# Designing a nanobody against TEN1

The target is CST complex subunit TEN1 isoform X2, from Neognathae.

Target sequence: MAQRRWCEMLPNAGVYYFPWEINSSVPEGEALRTFGRLCCYDLARSEAVLTAQHHTTQYRVCVDTKFVEPFQAQLGSLYMVLGEVEHREETSCSYSQVRVL

Starting nanobody, numbered sequentially along the chain: QVQLVESGGGLVQPGGSLRLSCAASGSIFKYNLMGWYRQAPGKQRELVAHIFSDGSTKYADSVKGRFTISRDNAKNTVYLQMNSLKPEDTAVYYCNEYQFELVSGILRAPPEGQSWGQGTQVTVSS

The two are predicted to dock like this:
């Protein structure tokens, strides 16, 4: 039985990142937990935004919800998600998001 | 409802140590995030450390290597061991808890699912 190899493929559920720590320096596909308050949700794009306050700055992390749809969004609620980092490039900008598993 | 009671604060010299405790009672959920925040006069409340119910931890950069958060699930108590204390660590320390429900692989705590303790004063002074 390849239990050791299979377990090594699973994400490390114990690793946190604060939303403000999720940026281009985090390796693509890194498994992590993060949390924040849900401020907005775009059903058509399966995209949500979590916010967190650090000192005087509010930080945002984009969350891809396609694998957990239907996502019953409750604006203002605190969400802790487990997912993988994806670095995206758009026409005029780059950003990082967390694909929820 | 969860009630949180902090203890262990006090006056200590720079370089000293303190151990804070936060005892939780009431309805305790399977999935919770407990932690310590602090607020110095004239400053915003800031996160110090979190510990999730599975034992995983996270620290603010300013305390890494000096502070250790731990939990004793049998006692429903979370601890903050504070070593190498500096005057900048002077603040009121608050225990905090979020209780989560698991919904489709996502942990969710409604706005009213957050609990705070009353705070304990830590003063680091020559």
């Amino acid at each position: 039985m390849a239990q050791r190899r299979w377990c090594e493929m699973l994400p490390n559920a114990g690793v946190y990142y604060f939303p403000w720590e999720i940026n281009s320096s985090v390796p693509e596909g890194e498994a992590l937990r993060t949390f924040g308050r849900l401020c907005c949700y775009d059903l058509a794009r399966s995209e949500a935004v979590l916010t967190a306050q650090h000192h005087t700055t509010q930080y945002r992390v984009c969350v891809d919800t396609k694998f957990v749809e239907p996502f019953q969004a409750q604006l203002g609620s605190l969400y802790m998600v487990l997912g993988e980092v994806e670095h995206r490039e758009e026409t005029s900008c780059s950003y990082s998001q967390v694909r929820v598993l | 409802q969860v009630q949180l009671v902090e203890s262990g604060g006090g006056l200590v010299q720079p370089g000293g140590s303190l151990r804070l405790s936060c005892a939780a009672s009431g309805s305790i959920f399977k999935y919770n995030l407990m932690g310590w925040y602090r607020q110095a006069p004239g400053k915003q409340r800031e996160l110090v450390a979190h510990i999730f119910s599975d034992g995983s931890t996270k620290y603010a950069d300013s305390v890494k290597g000096r502070f250790t958060i731990s939990r004793d699930n049998a006692k429903n108590t979370v601890y903050l061991q504070m070593n190498s204390l500096k005057p900048e660590d002077t603040a009121v320390y608050y225990c905090n808890e979020y209780q989560f429900e698991l919904v489709s692989g996502i942990l969710r705590a409604p706005p009213e699912g957050q609990s705070w303790g009353q705070g304990t004063q830590v003063t680091v002074s020559s």

All structures and outcomes here are computed predictions, not laboratory measurements.

## CDR2 and the flanks of CDR3

Variant 1. What does K58->H/F100->P do to the starting nanobody, the first parent?

Result: Predicted affinity falls sharply. In the parent, binder K58 lies against target Y16 and F18, hydrogen-bonds to the Y16 backbone and forms a salt bridge with E21, while binder F100 covers target L78 and M80. The variant cannot be placed reliably on the target. Proline removes an aromatic ring and may distort CDR3, but neither mutation is isolated.

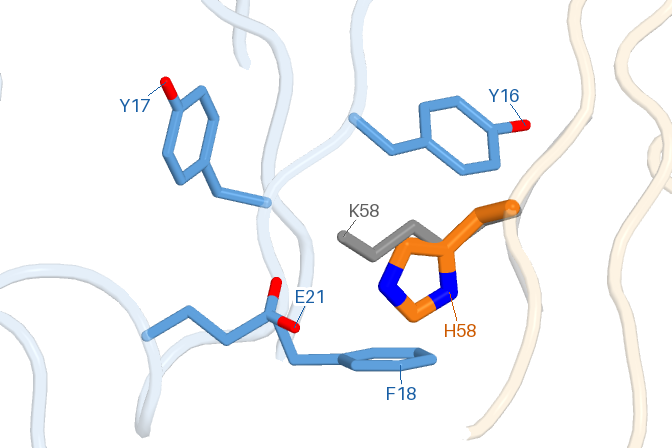
K58->H laid onto the parent's pose near target Y16, F18 and E21, with the old side chain gray, the new one orange and target residues blue. Only one of the repeated predictions is pictured each time, with dashes for its possible hydrogen bonds; the text counts only contacts that most of the models share.

Variant 2. How does H50->S/Y98->D compare with the parent?

Result: It is inferior by the score. Binder H50 rests against target F35, whereas the shorter serine finds no lasting partner. Aspartate at binder position 98 still meets target L78, but puts a charge beside a hydrocarbon side chain. Either change could account for the loss.

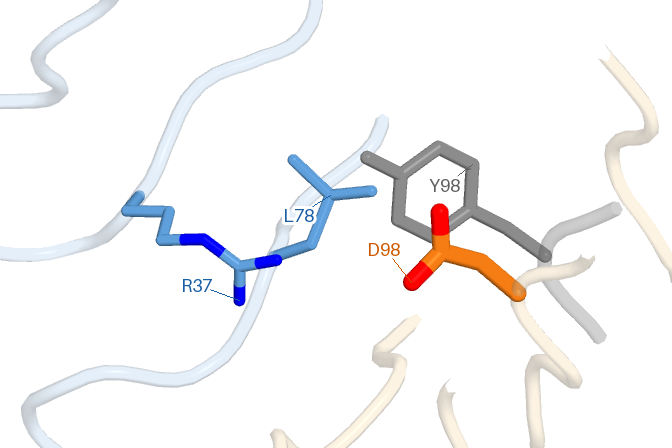
Y98->D beside target R37 and L78.

Variant 3. What follows from K58->I alone?

Result: The mutation is predicted to be neutral, and the parent is kept. Isoleucine gives up the hydrogen bond to target Y16 and the salt bridge with E21, but touches Y17 as well as Y16 and F18. Extra nonpolar contact with this aromatic loop may offset the lost polar bonds.

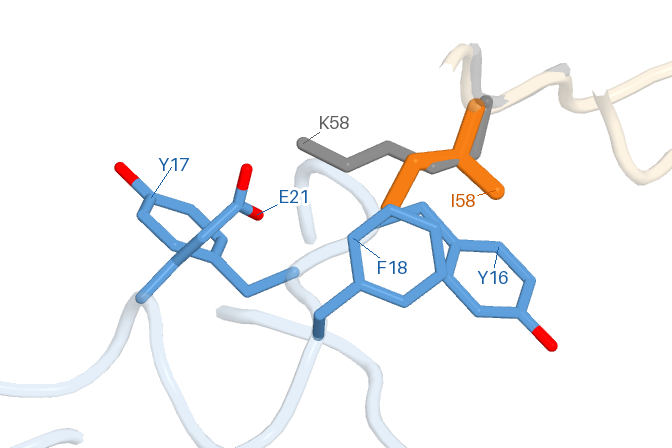
K58->I against target Y16, Y17, F18 and E21.

Variant 4. What is the effect of K58->H/R108->F?

Result: The pair is expected to reduce affinity. Binder H58 keeps the contacts with target Y16 and F18, adds Y17, and replaces the E21 salt bridge with a hydrogen bond. Binder F108 stays against target Q74 and Y79 but loses arginine's contact with S77 and its hydrogen bond to the Q72 backbone. Since position 58 can do without its salt bridge, 108 is the likelier cause, though it is not tested alone.

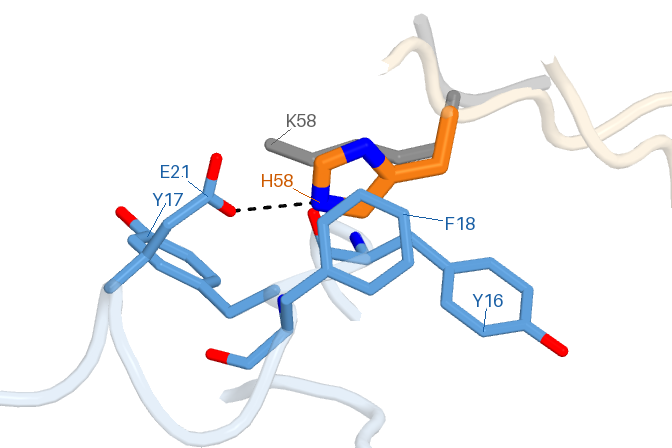
K58->H with target Y16, Y17, F18 and E21.

Variant 5. Does Y98->I change the prediction?

Result: Predicted affinity stays about level, so the parent remains. Isoleucine contacts target L78 just as tyrosine does, although binder P111 slips away from target S77. An aliphatic side chain apparently serves as well as a ring beside this leucine.

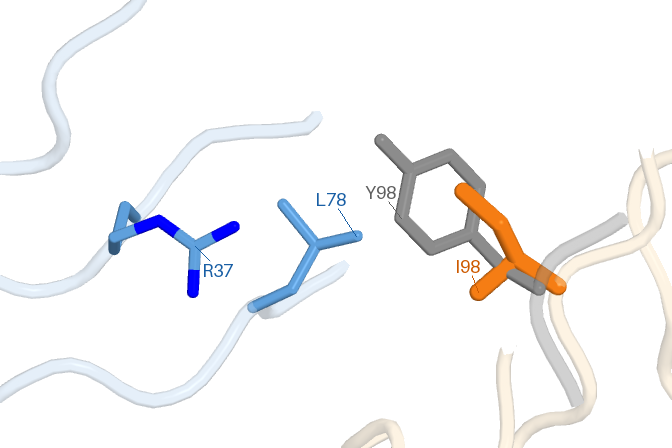
Y98->I near target R37 and L78.

## Around the target's L78 strand and F35

Variant 6. What happens with A109->G?

Result: The score is essentially unchanged, and alanine is retained. Binder residue 109 hydrogen-bonds to target L78 backbone to backbone. Glycine preserves that bond, which needs no side chain, and the alanine methyl seems to add little.

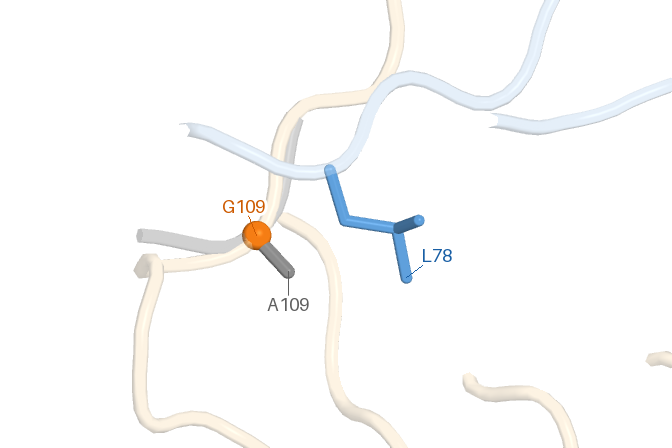
A109->G next to target L78.

Variant 7. How does A109->R/P111->V fare?

Result: It is predicted to be strongly deleterious. The parent pairs binder A109 with the target L78 backbone and lays binder P111 over target G76 and S77. No dependable binding arrangement emerges for the variant. A long charged side chain may fit poorly here, or losing proline may loosen the loop.

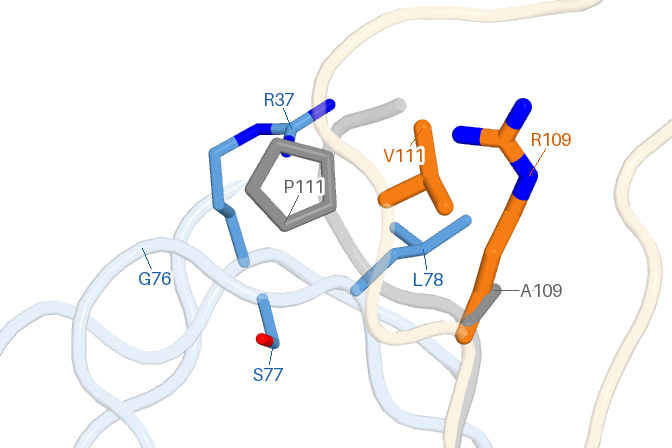
A109->R/P111->V with target R37, G76, S77 and L78.

Variant 8. What comes of H50->K/G105->L?

Result: This variant is far inferior by the score. Binder K50 only grazes target F35, where histidine sits firmly, and binder L33 loses F35 too. Binder L105 just brushes target W6, where glycine has no stable contact. A new hydrogen bond from binder Y98 to target R37 does not compensate. Uncovering the nonpolar F35 ring is one plausible cost, and losing glycine's flexibility is another.

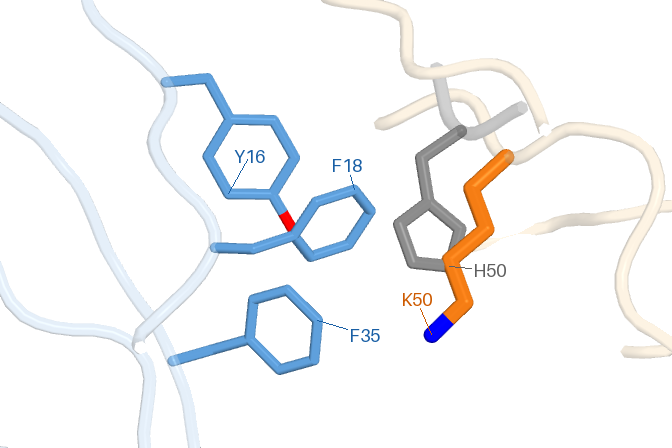
H50->K among target Y16, F18 and F35.

Variant 9. What does A109->V do?

Result: Predicted affinity rises, and this variant becomes the parent. Valine keeps the backbone bond to target L78 and adds side-chain contact with L78 and F35, plausibly filling nonpolar space that alanine leaves open. The nanobody also shifts. Binder Y98 and F100 reach target F35, and binder S56 hydrogen-bonds to target R33. In exchange, binder H50, F100 and P111 part from target F35, L78 and S77, respectively.

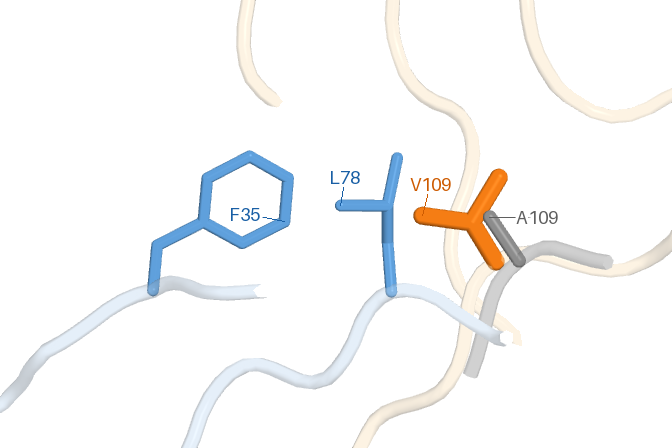
A109->V beside target F35 and L78.

Variant 10. How does the new parent respond to V109->R?

Result: The mutation is expected to reduce affinity greatly. Valine's fit against target F35 and L78 gives way to a complex too uncertain to interpret. With glycine, alanine and valine all accepted here, arginine is probably too long or too polar for the site. It may also have been enough to sink variant 7.

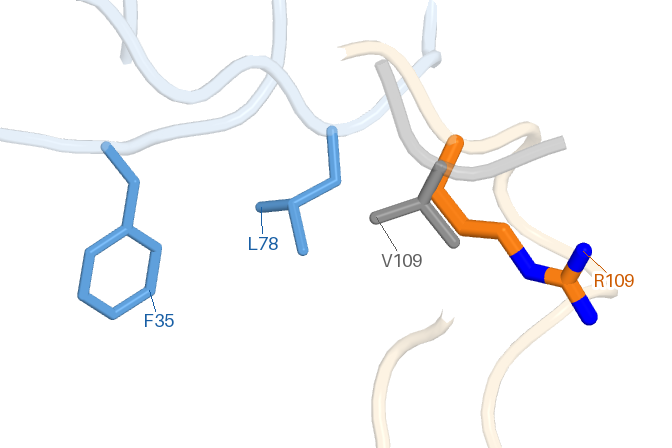
V109->R with target F35 and L78.

## The middle of CDR3 and the target's aromatic loop

Variant 11. What is the outcome of K58->Y/L102->P?

Result: Predicted affinity falls steeply. Binder Y58 still lies on target Y16 and F18, but lacks lysine's backbone hydrogen bond and E21 salt bridge, and does not gain Y17 as isoleucine did. Binder L102 only skims target A2 and W6, and proline makes no persistent contact. These losses hardly explain so large a drop, so proline may also be straining CDR3.

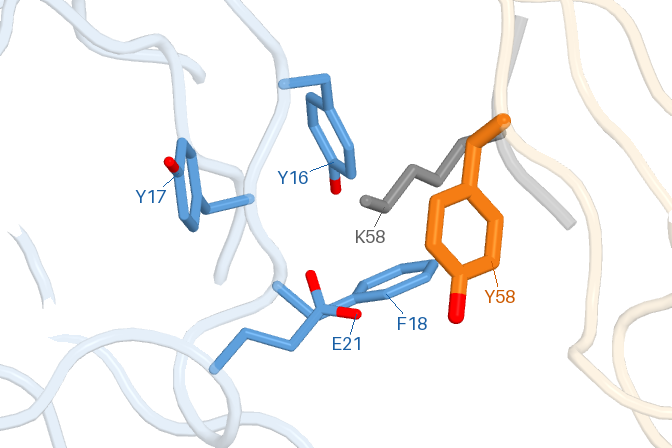
K58->Y near target Y16, Y17, F18 and E21.

Variant 12. Where does I106->K/V109->I stand against the parent?

Result: It is far inferior by the score. Binder I106 normally nestles among target V68, F71, Y79 and V100, while binder V109 meets target F35 and L78. The variant has no trustworthy placement. Burying lysine in a hydrophobic pocket should be costly, though crowding by the larger residue at 109 cannot be excluded.

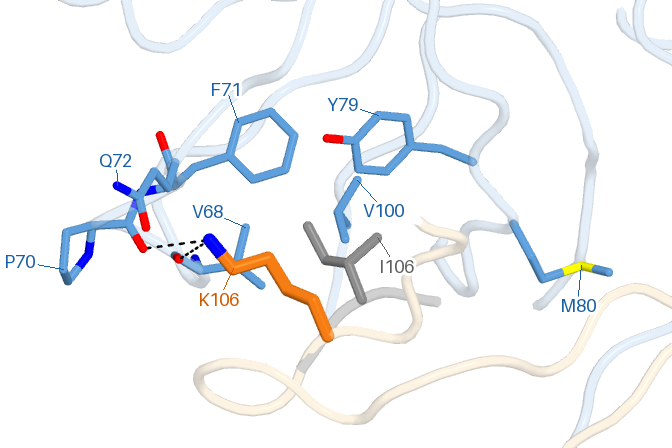
I106->K amid target residues including V68, F71, Y79 and V100.

Variant 13. What happens with F100->I?

Result: The change is predicted to be severely deleterious. Binder F100 spans target F35 and M80, and with isoleucine the binding mode becomes uncertain. Both side chains are nonpolar, so the site seems to need something more, perhaps the reach and flat face of a ring.

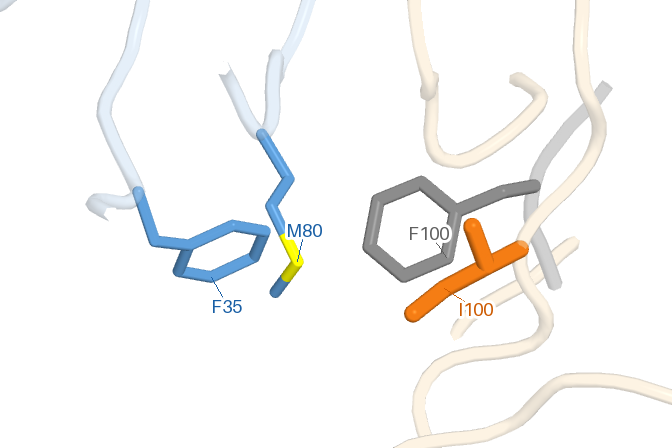
F100->I beside target F35 and M80.

Variant 14. What does K58->D/L107->F bring?

Result: It is expected to reduce affinity substantially. Binder D58 still touches target Y16 and F18, but loses the backbone hydrogen bond and sets a negative charge near E21. Binder F107 retains leucine's contacts with target W6 and M80 and adds M9 and P11, while binder Y31 gains target L10. Charge repulsion may outweigh this added packing, although the bulkier residue at 107 could carry its own cost.

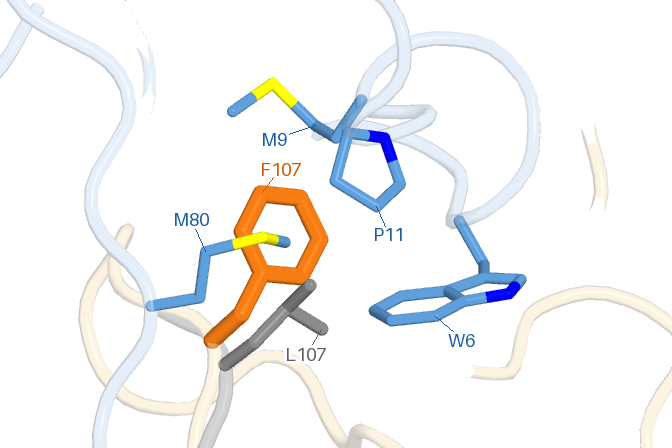
L107->F with target W6, M9, P11 and M80.

## The target's R33 surface and M80 strand

Variant 15. How does F52->W/K58->R fare?

Result: The pair is predicted to be beneficial and is carried forward as the new parent. Binder W52 keeps phenylalanine's contacts with target R33 and M80 and extends to Y16 and F35. Binder R58 preserves all of lysine's interactions, including the E21 salt bridge, and adds target Y17. Elsewhere, binder L47 gains target W20 and binder I106 loses target V100. Both mutations enlarge a side chain while conserving its chemistry, which may explain the gain, but their shares are unknown.

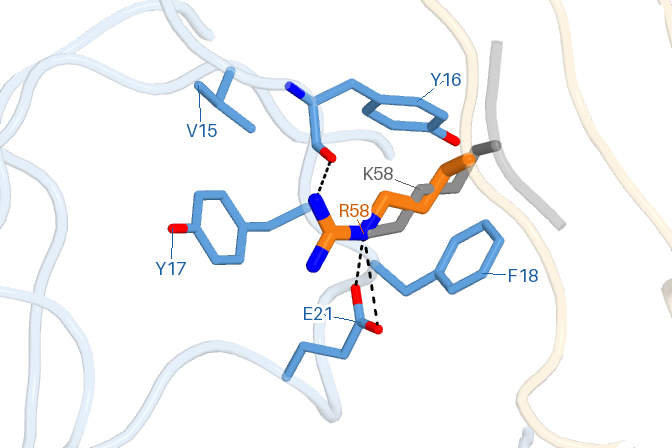
K58->R against target V15, Y16, Y17, F18 and E21.

Variant 16. What is the effect of D54->W?

Result: Predicted affinity falls a long way. Binder D54 forms a salt bridge with target R33, which tryptophan trades for contact with target P11 and N12. Binder W52 also loses R33, binder L47 leaves target W20, and binder H50 loses a hydrogen bond to target Y16. In this parent, the salt bridge may help hold CDR2 in position.

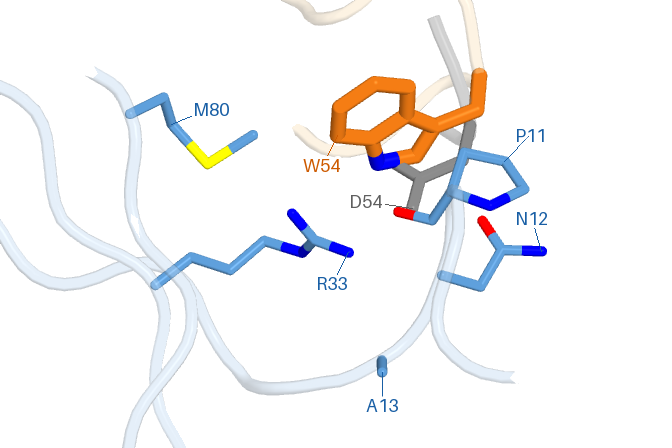
D54->W near target P11, N12 and R33.

Variant 17. What follows from R108->P?

Result: It is predicted to be highly deleterious. Binder R108 lies along target Q74, S77 and Y79, whereas the proline variant cannot be docked with confidence. Proline removes the long side chain and may also kink the segment between binder residues 107 and 109, both of which bond to the target's backbone.

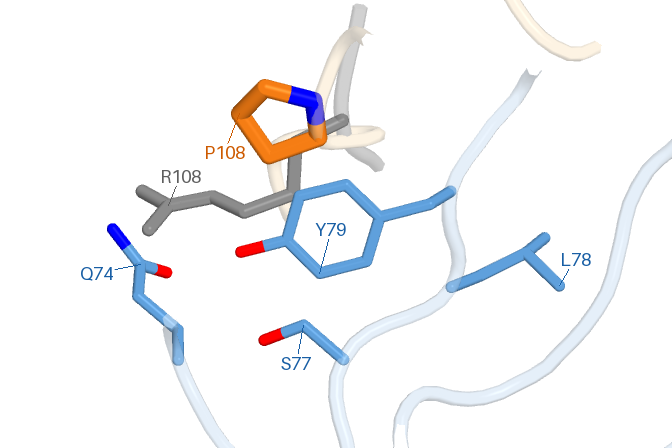
R108->P alongside target Q74, S77, L78 and Y79.

Variant 18. How does Y31->E/W52->D compare with the parent?

Result: By the score, it is greatly inferior. Binder Y31 hydrogen-bonds to target R33 and touches M80, and glutamate does neither. Binder D52 forms a salt bridge with target R33 but abandons tryptophan's packing across Y16, R33, F35 and M80. Binder L47, H50 and R58 each lose a contact, while L33 and I106 each gain one. A charge pair seems a poor substitute for broad aromatic coverage.

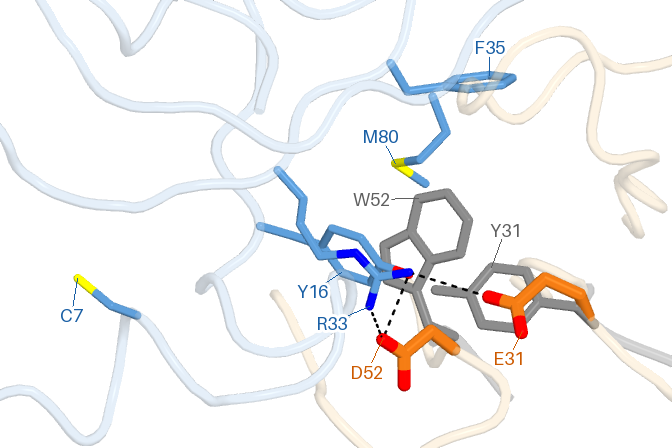
Y31->E/W52->D with target Y16, R33, F35 and M80.

Variant 19. What happens with D54->W/L107->Q?

Result: The combination is expected to enhance affinity and becomes the parent. Binder W54 gives up the salt bridge but lies against target P11, N12 and R33 and hydrogen-bonds to the P11 backbone. Binder Q107 releases target W6 while keeping its packing and backbone bond with M80.

The nanobody settles differently, with new backbone hydrogen bonds from binder V103 to target R33 and from binder G105 to target L82. Binder I106 exchanges target V68 for V81, and binder W52 and S56 lose their links to target F35 and R33, respectively. Variant 16 differs only in lacking L107->Q, so glutamine reverses the outcome when W54 is present, perhaps by permitting this shift. Its effect alone is untested.

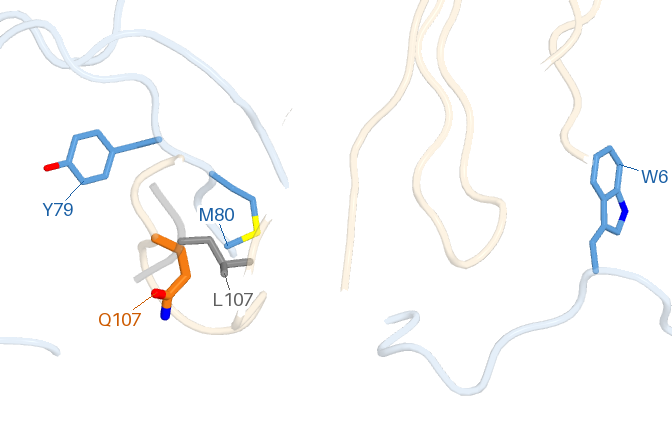
L107->Q beside target W6, Y79 and M80.

## The whole interface

The best design is variant 19, which carries F52->W/D54->W/K58->R/L107->Q/A109->V. It is far superior to the start by the score, and its interface is modelled with confidence.

Final sequence: QVQLVESGGGLVQPGGSLRLSCAASGSIFKYNLMGWYRQAPGKQRELVAHIWSWGSTRYADSVKGRFTISRDNAKNTVYLQMNSLKPEDTAVYYCNEYQFELVSGIQRVPPEGQSWGQGTQVTVSS

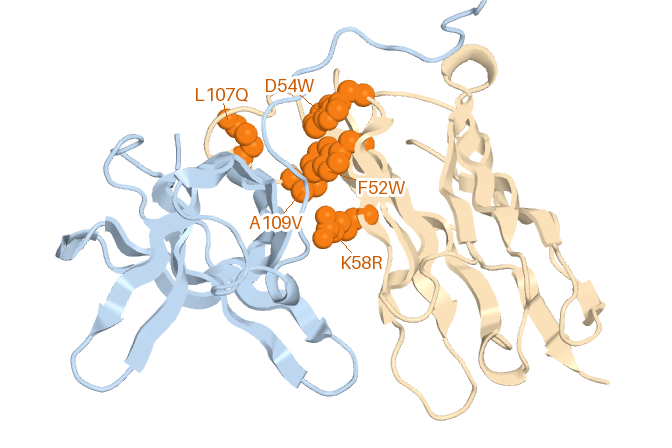
The final complex, with the target pale blue, the binder pale orange and side chains that differ from the start as orange spheres.

The predictions favor a CDR3 whose backbone pairs with a target strand, joining binder residues 105, 107 and 109 to target L82, M80 and L78. Nonpolar side chains surround this pairing: a compact valine at 109 against target F35 and L78, a phenylalanine ring at 100 over target F35 and M80, and isoleucine at 106 beside target F71 and Y79. Arginine suits binder position 108, while 98 accepts tyrosine or isoleucine in the starting design.

In CDR2, they favor W52 together with R58, spreading over the target's aromatic surface while keeping a positive charge near target E21. Binder position 54 depends on context: aspartate is preferred alongside L107, and tryptophan is favored only when accompanied by Q107.

The clearest things to avoid are arginine at binder position 109, proline at 108 and isoleucine at 100, each predicted to be deleterious alone. Paired mutations argue less directly against proline at 100 or 102, lysine at 50 or 106, and acidic residues at 31, 52, 58 or 98.